A binder for this pyrophosphatase from Actinomycetes had to satisfy two kinds of chemistry at once. Part of the site was helical, with small hydrophobic patches set among charged side chains. Beside it lay an arginine-rich loop, offering positive charge and exposed backbone for hydrogen bonding.

The target sequence: MEIAAAQREIETISRVYGRLFDVERTDDWLVLKLHEEVGELTQAFLNRSGRTRDRGLSAGEADDAVRAELADVLAHVLLLAERFGVDLDAALEDKWFQYRHLITDADRTDGPAA

The starting design, a 75-residue minibinder: MSVIKMLVRVIYKYIDIVEDTYDVAIGRFLIGKIDAYAEILRELASKTKSKSDLKAAREVLKSIEELKEDFDRNN

Structure prediction before any mutation:
Amino acid sequence: MEIAAAQREIETISRVYGRLFDVERTDDWLVLKLHEEVGELTQAFLNRSGRTRDRGLSAGEADDAVRAELADVLAHVLLLAERFGVDLDAALEDKWFQYRHLITDADRTDGPAA
Amino acid sequence: MSVIKMLVRVIYKYIDIVEDTYDVAIGRFLIGKIDAYAEILRELASKTKSKSDLKAAREVLKSIEELKEDFDRNN
Repeated sequence: MEIAAAQREIETISRVYGRLFDVERTDDWLVLKLHEEVGELTQAFLNRSGRTRDRGLSAGEADDAVRAELADVLAHVLLLAERFGVDLDAALEDKWFQYRHLITDADRTDGPAA
Repeated sequence: MSVIKMLVRVIYKYIDIVEDTYDVAIGRFLIGKIDAYAEILRELASKTKSKSDLKAAREVLKSIEELKEDFDRNN
């Protein structure tokens, strides 16, 4: 699924959720919700790495928690992008992909799977 | 939900993380983040007339001080 398509789908789901559960999706709420989701991800990460006191999660459950919180963080970035009218593909081109020319053939053959 | 109550909720999440971790370096970093949130919260609380928002802000600010004392004592 492309970023723009995911952004539209996530926005639609969030509007339905807000209607069903009486959530007022203000700019402040969305920004602070992202902060909360980063905290959830941080807690899941610490648990997965064995650095928490009170988590009795199996290894599989710990991996599932990190995966779930990463999805929540991304969804909230997409909601903010929709709210502020940001074209994320263009922003990524500006901030990251313009540096593609620095990648060498060696860099591509020595990737994580190599 | 008011911005004050939402910020209070965010702070409690980070308090929980600090209380739950054995990692002193990450705990110290997150206390710095909590302090930054607390500064914003105190500014917002100075401007609100909502008694329930003021109560929530005072309670979490007390919890922050207790967290910092416990962290310093144990680390």

All the structures and binding effects here came from calculation, not experiment.

The binder's first helix lay along the target from Asp28 to Gln43. Its end and the following loop met the target's Arg51 to Arg53, while the second helix reached Leu46 and His35.

## Mutant 1

V3I/D20L/L30G was predicted to bind far more weakly than the starting design. No reliable complex emerged. The binder's Val3 had rested on the target's Asp28, and Asp20 against Thr52 and Arg53. Leucine removed a negative charge beside that basic loop, while glycine may have loosened the second helix.

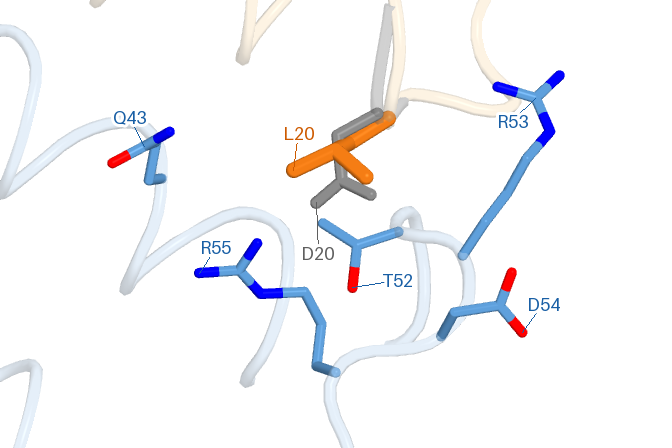
D20L near the target's Thr52, Arg53 and Arg55, with the old side chain gray, the new one orange and target residues blue. Dashes in these pictures mark polar contacts in a single prediction; the text follows the consensus of the predictions, so the two can differ.

## Mutant 2

Y14W/I17V/Y22I made the modelled interaction stronger, and this became the best design so far. The binder's Tyr14 had hydrogen-bonded to the backbone of the target's His35 and Gly39. Tryptophan instead covered Val38, Gly39 and Thr42, where glycine's lack of a side chain plausibly left room for a broad ring. The smaller Val17 gave up Thr42 but kept Gly39 and Gln43.

In the loop, Ile22 retained the backbone hydrogen bond to the target's Arg51 and packed there instead of on Thr52 and Arg53. The binder's Asp16 also gained a hydrogen bond to Gln43. No single substitution could claim the gain.

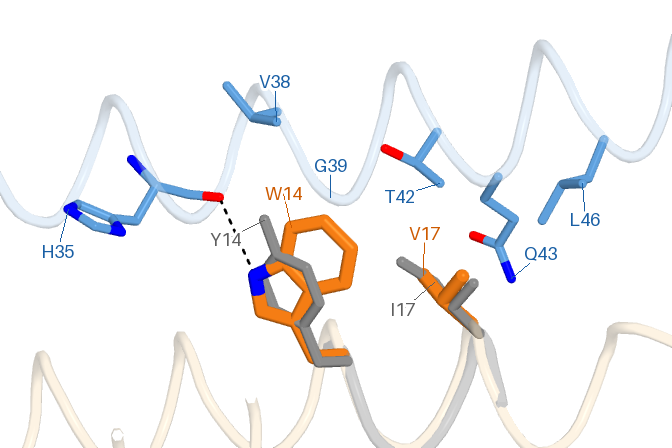
Y14W and I17V with the target's His35, Val38, Gly39, Thr42 and Gln43.

## Mutant 3

D20N/I22V/D23K was expected to hurt badly, and its position on the target became uncertain. In the best design so far, the binder's Asp20 and Asp23 formed salt bridges with the target's Arg55 and Arg51, and Ile22 leaned on Arg51. Neutralizing one acid and reversing the other probably spoiled the charge match.

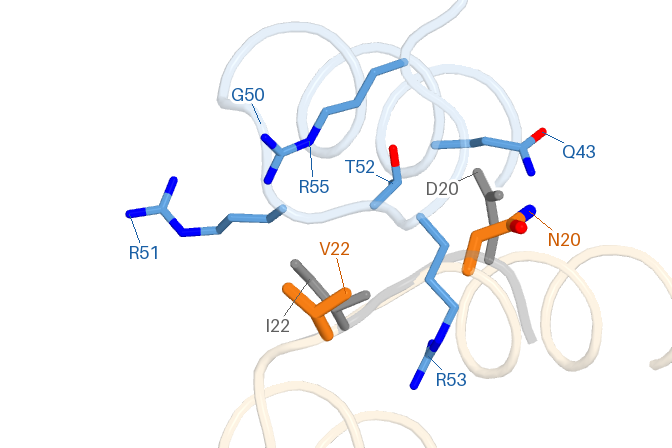
D20N and I22V beside the target's Arg51, Thr52, Arg53 and Arg55.

## Mutant 4

L7Y/D20A/D23S was far inferior by the score, with no dependable binding arrangement. The binder's Leu7 had only grazed the target's Leu32. Alanine and serine removed both loop-facing acids without adding a positive charge, suggesting that losing the salt bridges could be costly in itself, though the bulky tyrosine may have contributed.

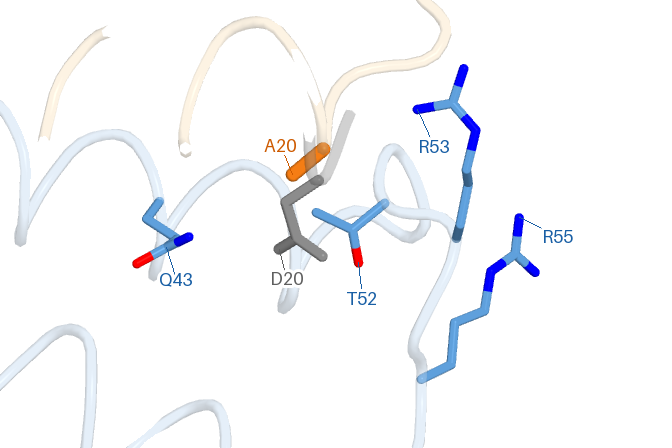
D20A with the target's Gln43, Thr52, Arg53 and Arg55.

## Mutant 5

With R9Y/V10H/I26F, the modelled interaction got much weaker. The binder could no longer be placed with confidence. Its Arg9 had paired with the target's Glu36, Val10 had sat on Leu32 and His35, and Ile26 on Leu46. Three rings may have crowded those contacts, and tyrosine could not replace the charge.

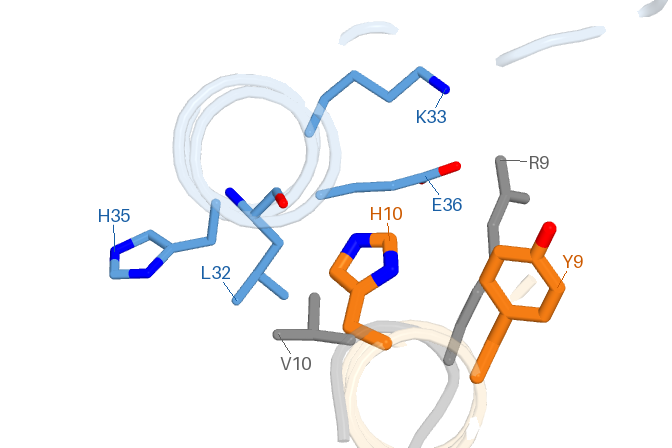
V10H and R9Y near the target's Leu32, Lys33, His35 and Glu36.

## Mutant 6

V3I/V10M/I26L was predicted to bind more weakly. The binder's Ile3 and Leu26 kept their predecessors' partners, the target's Asp28 and Leu46. Met10, however, shifted from Leu32 and His35 to His35 and Glu36. The binder's Met6 also left Leu32, although Leu7 moved onto it. Poorer coverage of that hydrophobic patch was a possible cause.

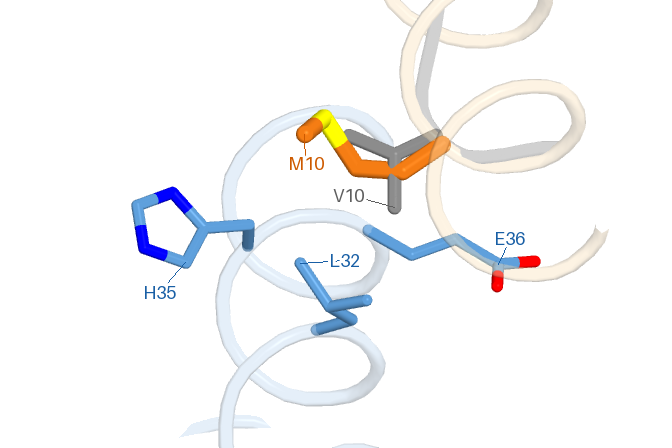
V10M with the target's Leu32, His35 and Glu36.

## Mutant 7

K13Y/I22K/Y37F was expected to hurt substantially. No convincing complex was found. The binder's Lys13 had made a salt bridge with the target's Glu40 and a hydrogen bond to Gln43. Beyond removing that lysine, the mutant put a positive charge beside the target's Arg51 and deleted the Tyr37 hydroxyl that had bonded to His35.

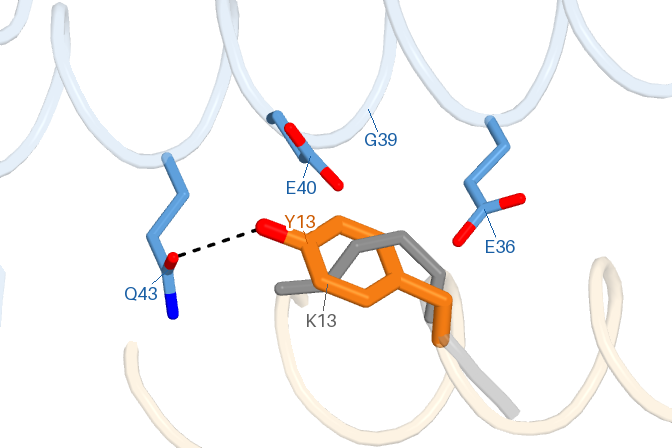
K13Y near the target's Glu36, Gly39, Glu40 and Gln43.

## Mutant 8

R9K/K13Y/D20Y was predicted to bind much more weakly. The binder's Lys9 preserved the salt bridge to the target's Glu36. Tyr13 hydrogen-bonded to Glu36 but abandoned Glu40 and Gln43, and Tyr20 kept only the backbone bond to Arg53. The binder's Asp16 and Val17 lost Gln43 too. Two missing salt bridges and a neglected glutamine offered a likely explanation.

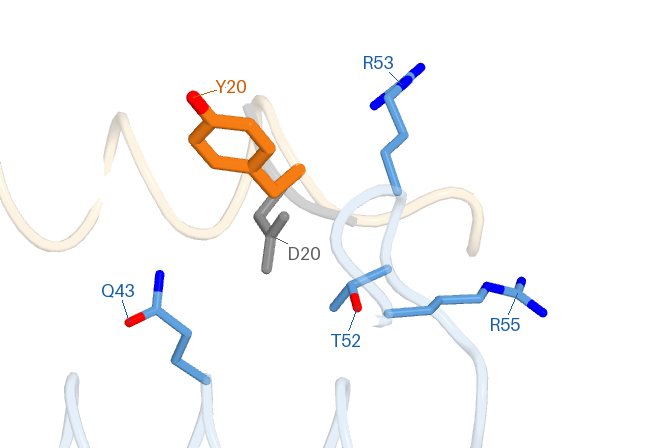
D20Y beside the target's Gln43, Thr52, Arg53 and Arg55.

## Mutant 9

M6F/E19W/T21M proved far inferior by the score and gave no trustworthy placement. The binder's Met6 had packed on the target's Trp29 and Leu32, Glu19 had bonded to Arg53 through backbone, and Thr21 to the backbone of Arg51. Methionine lacked threonine's hydroxyl, and the two large rings may have fitted poorly.

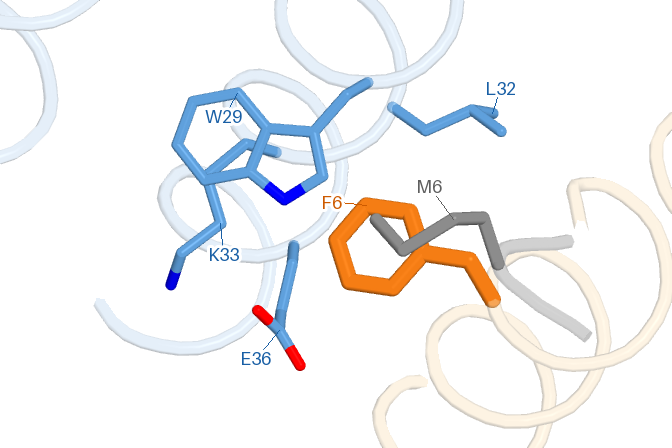
M6F near the target's Trp29, Leu32, Lys33 and Glu36.

## Mutant 10

R9A/I22L/D23T left the modelled interaction far weaker. The binder's Leu22 kept the backbone bond to the target's Arg51 and added packing on Thr52. But Ala9 lost Glu36, Thr23 scarcely reached Arg51, and Met6 came off Leu32. The extra packing apparently could not make up for two lost salt bridges.

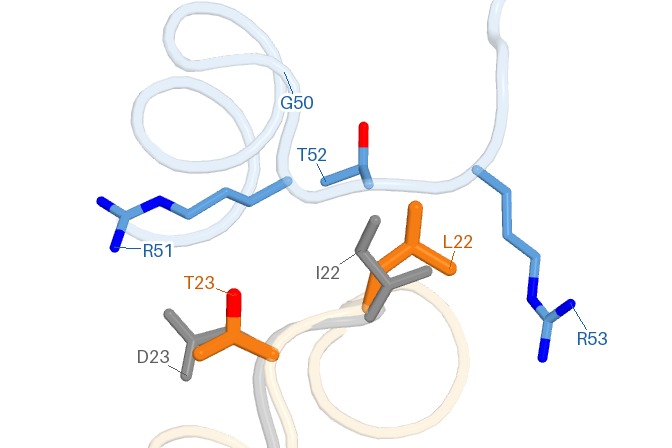
I22L and D23T with the target's Arg51, Thr52 and Arg53.

## Mutant 11

V10L/I22E/Y37F was expected to hurt considerably, and the binder's position was left unresolved. Leucine enlarged the side chain facing the target's Leu32 and His35, while phenylalanine removed a hydrogen bond to His35. Glutamate replaced isoleucine's packing on Arg51 with a complementary charge, which did not rescue this combination.

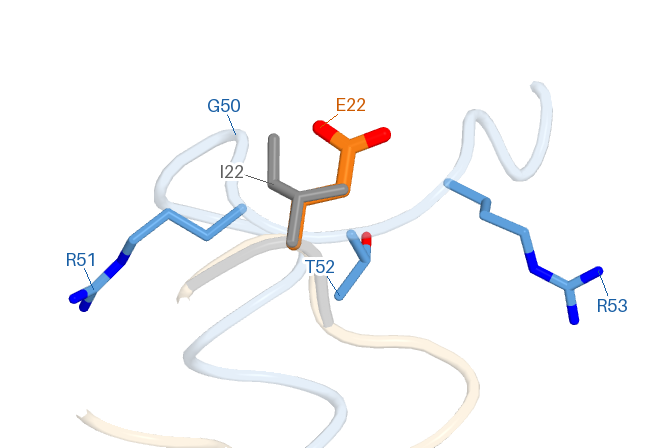
I22E beside the target's Gly50, Arg51, Thr52 and Arg53.

## Mutant 12

V17F/E19P/D20W was predicted to bind far more weakly, without a credible complex. Phenylalanine may have been too large where the binder's Val17 had met the target's Gly39 and Gln43. Proline could have distorted the helix end that bonded to Arg53, and tryptophan removed the charge paired with Arg55.

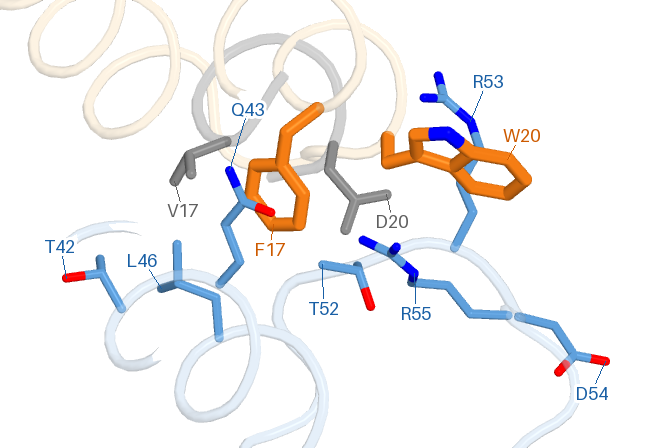
D20W and V17F near the target's Thr42, Gln43, Arg53 and Arg55.

## Mutant 13

By the score, V10L/E19D/I22H was greatly inferior. The binder's Asp19 kept the backbone bond to the target's Arg53, and His22 held Arg51 while adding a hydrogen bond to Gly50's backbone. Leu10, like methionine earlier, traded Leu32 for Glu36. That shift may have mattered, but the contacts did not explain so large a drop.

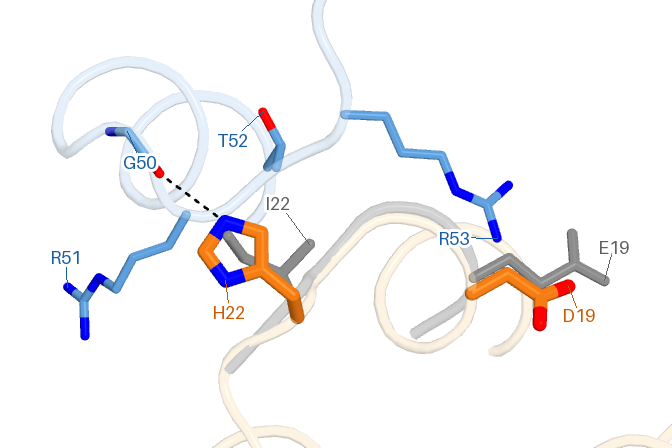
I22H and E19D with the target's Gly50, Arg51, Thr52 and Arg53.

## Mutant 14

M6Q/W14Y/D70Y left the modelled interaction about the same, so it was not carried forward. The binder's Gln6 kept methionine's packing and added a hydrogen bond to the backbone of the target's Trp29. Tyr14 recovered its backbone bonds to His35 and Gly39 but gave up Val38 and Thr42. Position 70 stayed off the target. Either ring seemed workable at position 14, though Gln6 might have masked a loss.

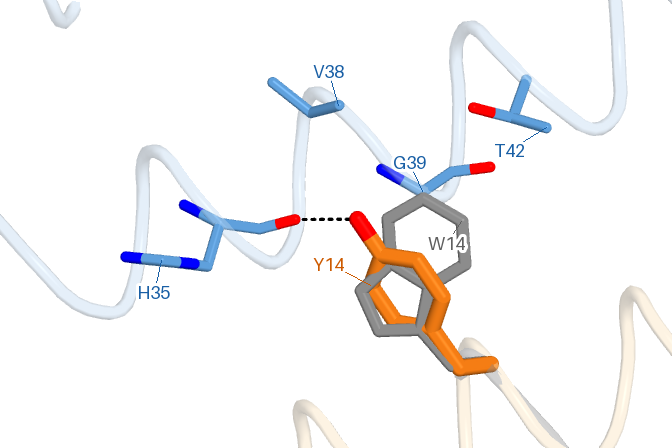
W14Y with the target's His35, Val38, Gly39 and Thr42.

## Mutant 15

W14N/D20S/I22Q was expected to hurt severely. The complex could not be modelled reliably. Small polar asparagine was unlikely to cover the target's Val38, Gly39 and Thr42 as tryptophan had. Serine also forfeited the Arg55 salt bridge, and glutamine replaced the hydrophobic side chain against Arg51.

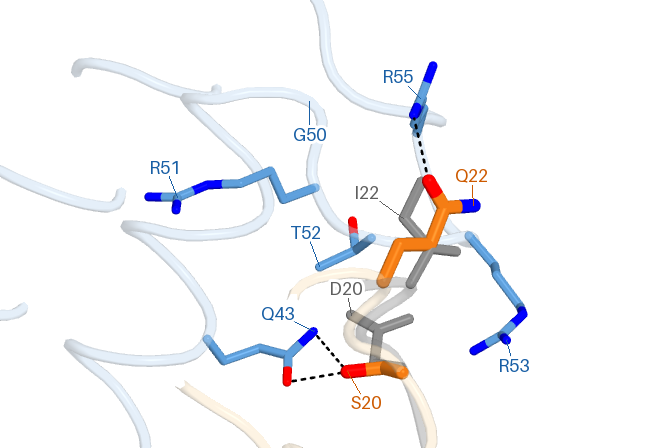
D20S and I22Q near the target's Arg51, Thr52, Arg53 and Arg55.

## Mutant 16

For R9Y/D16N/I26T, the modelled interaction got weaker. The binder's Tyr9 made no lasting contact, and Lys13 also lost its packing on the target's Glu36. Asn16 kept the hydrogen bond to Gln43 but not aspartate's salt bridge with Arg55, while Thr26 still touched Leu46. Lost charge pairing was a plausible cause.

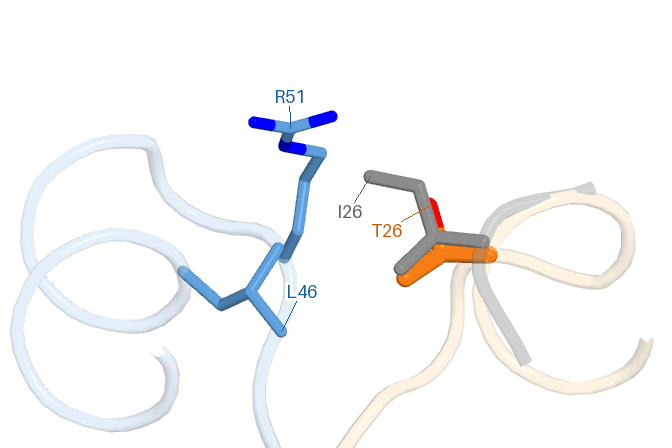
I26T with the target's Leu46 and Arg51.

## Mutant 17

M6N/I40V/K49T was predicted to bind more tightly and became the best design so far. The binder's Asn6 packed on the target's Trp29 and Leu32, as methionine had, while positions 40 and 49 remained outside the interface. The binder's Leu7 settled onto Leu32, and Arg9 no longer sat close to the target's Lys33. Better packing and less repulsion may have helped, but the responsible substitution was not isolated.

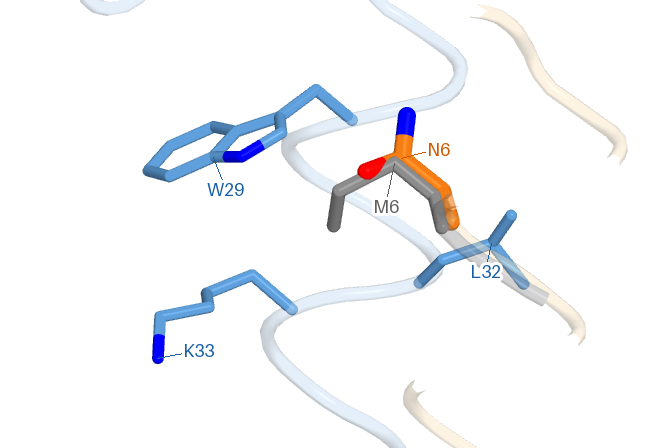
M6N beside the target's Trp29, Leu32 and Lys33.

## Mutant 18

D16E/A25P/K33L was roughly level by the score and was not kept. The binder's Asp16 had bonded to the target's Gln43 and Arg55, whereas the longer glutamate only brushed Gln43. Binder positions 25 and 33 had no stable target contact before or after. Aspartate's contacts thus appeared dispensable, unless the other changes compensated.

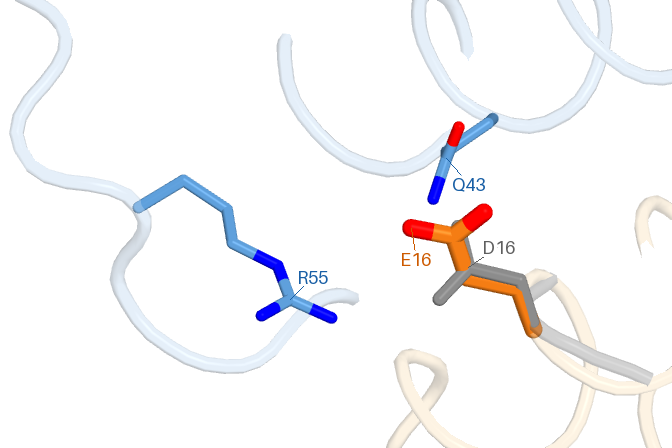
D16E with the target's Gln43 and Arg55.

## Mutant 19

D16E/K33L/E43K was predicted to bind more tightly and took over as the best design so far. Again the binder's Glu16 lost the target's Arg55 and hardly reached Gln43, and neither Leu33 nor Lys43 held a target contact. Compared with the previous mutant, either adding Lys43 or avoiding Pro25 could have made the difference, perhaps through the second helix's stability. Direct contacts did not account for the gain.

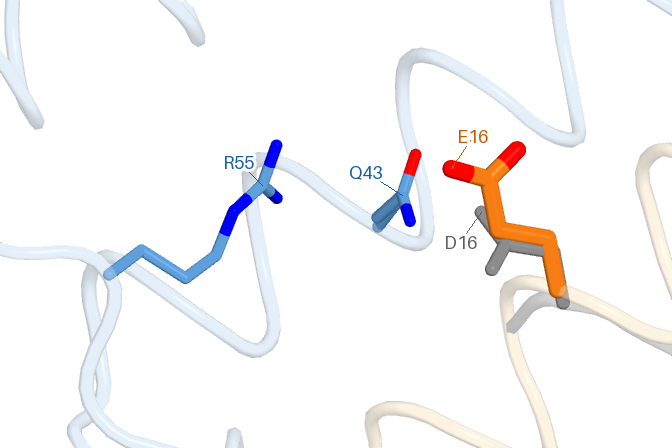
D16E near the target's Gln43 and Arg55.

## What the target asked for

The best design overall combined Y14W/I17V/Y22I, M6N/I40V/K49T and D16E/K33L/E43K. It had a confidently modelled interface and was predicted to bind far more tightly than the starting design.

Its sequence: MSVIKNLVRVIYKWIEVVEDTIDVAIGRFLIGLIDAYAEVLRKLASKTTSKSDLKAAREVLKSIEELKEDFDRNN

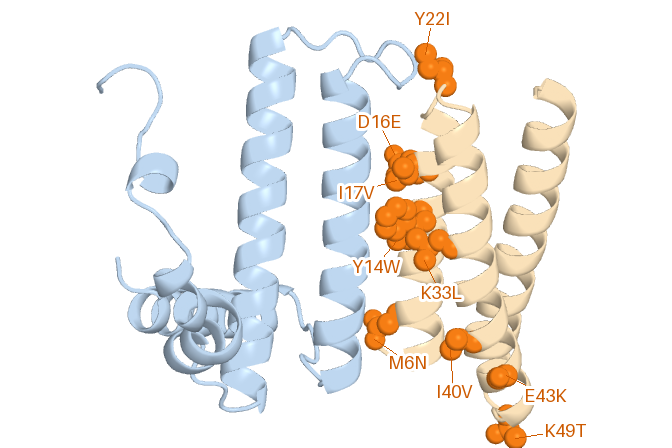
The final complex, with the target pale blue, the binder pale orange and side chains that differ from the start as orange spheres.

Because substitutions always came in threes, the lessons rested on recurring patterns. The predictions favored matching the target's charges: basic residues at binder positions 9 and 13 for Glu36 and Glu40, and aspartates at 20 and 23 for Arg55 and Arg51. Every mutant that removed one of those charges fared worse. Binder positions 19 to 22 fastened the target's loop through hydrogen bonds involving backbone, with threonine at 21 and isoleucine at 22 preferred.

Along the target's helical face, the predictions favored compact valines at binder positions 10 and 17 and a large aromatic at 14, over Gly39. Ile26 covered Leu46, and Tyr37 offered His35 a hydroxyl. Val3 and Leu7 packed at the far end, where position 6 accepted polar amides against Trp29 and Leu32.

The changes to avoid, on these predictions, were neutralizing or reversing the four key charges, enlarging position 10, shrinking the ring at 14 to a small polar group, and trading hydrogen-bonding side chains at 21 and 37 for hydrophobic ones.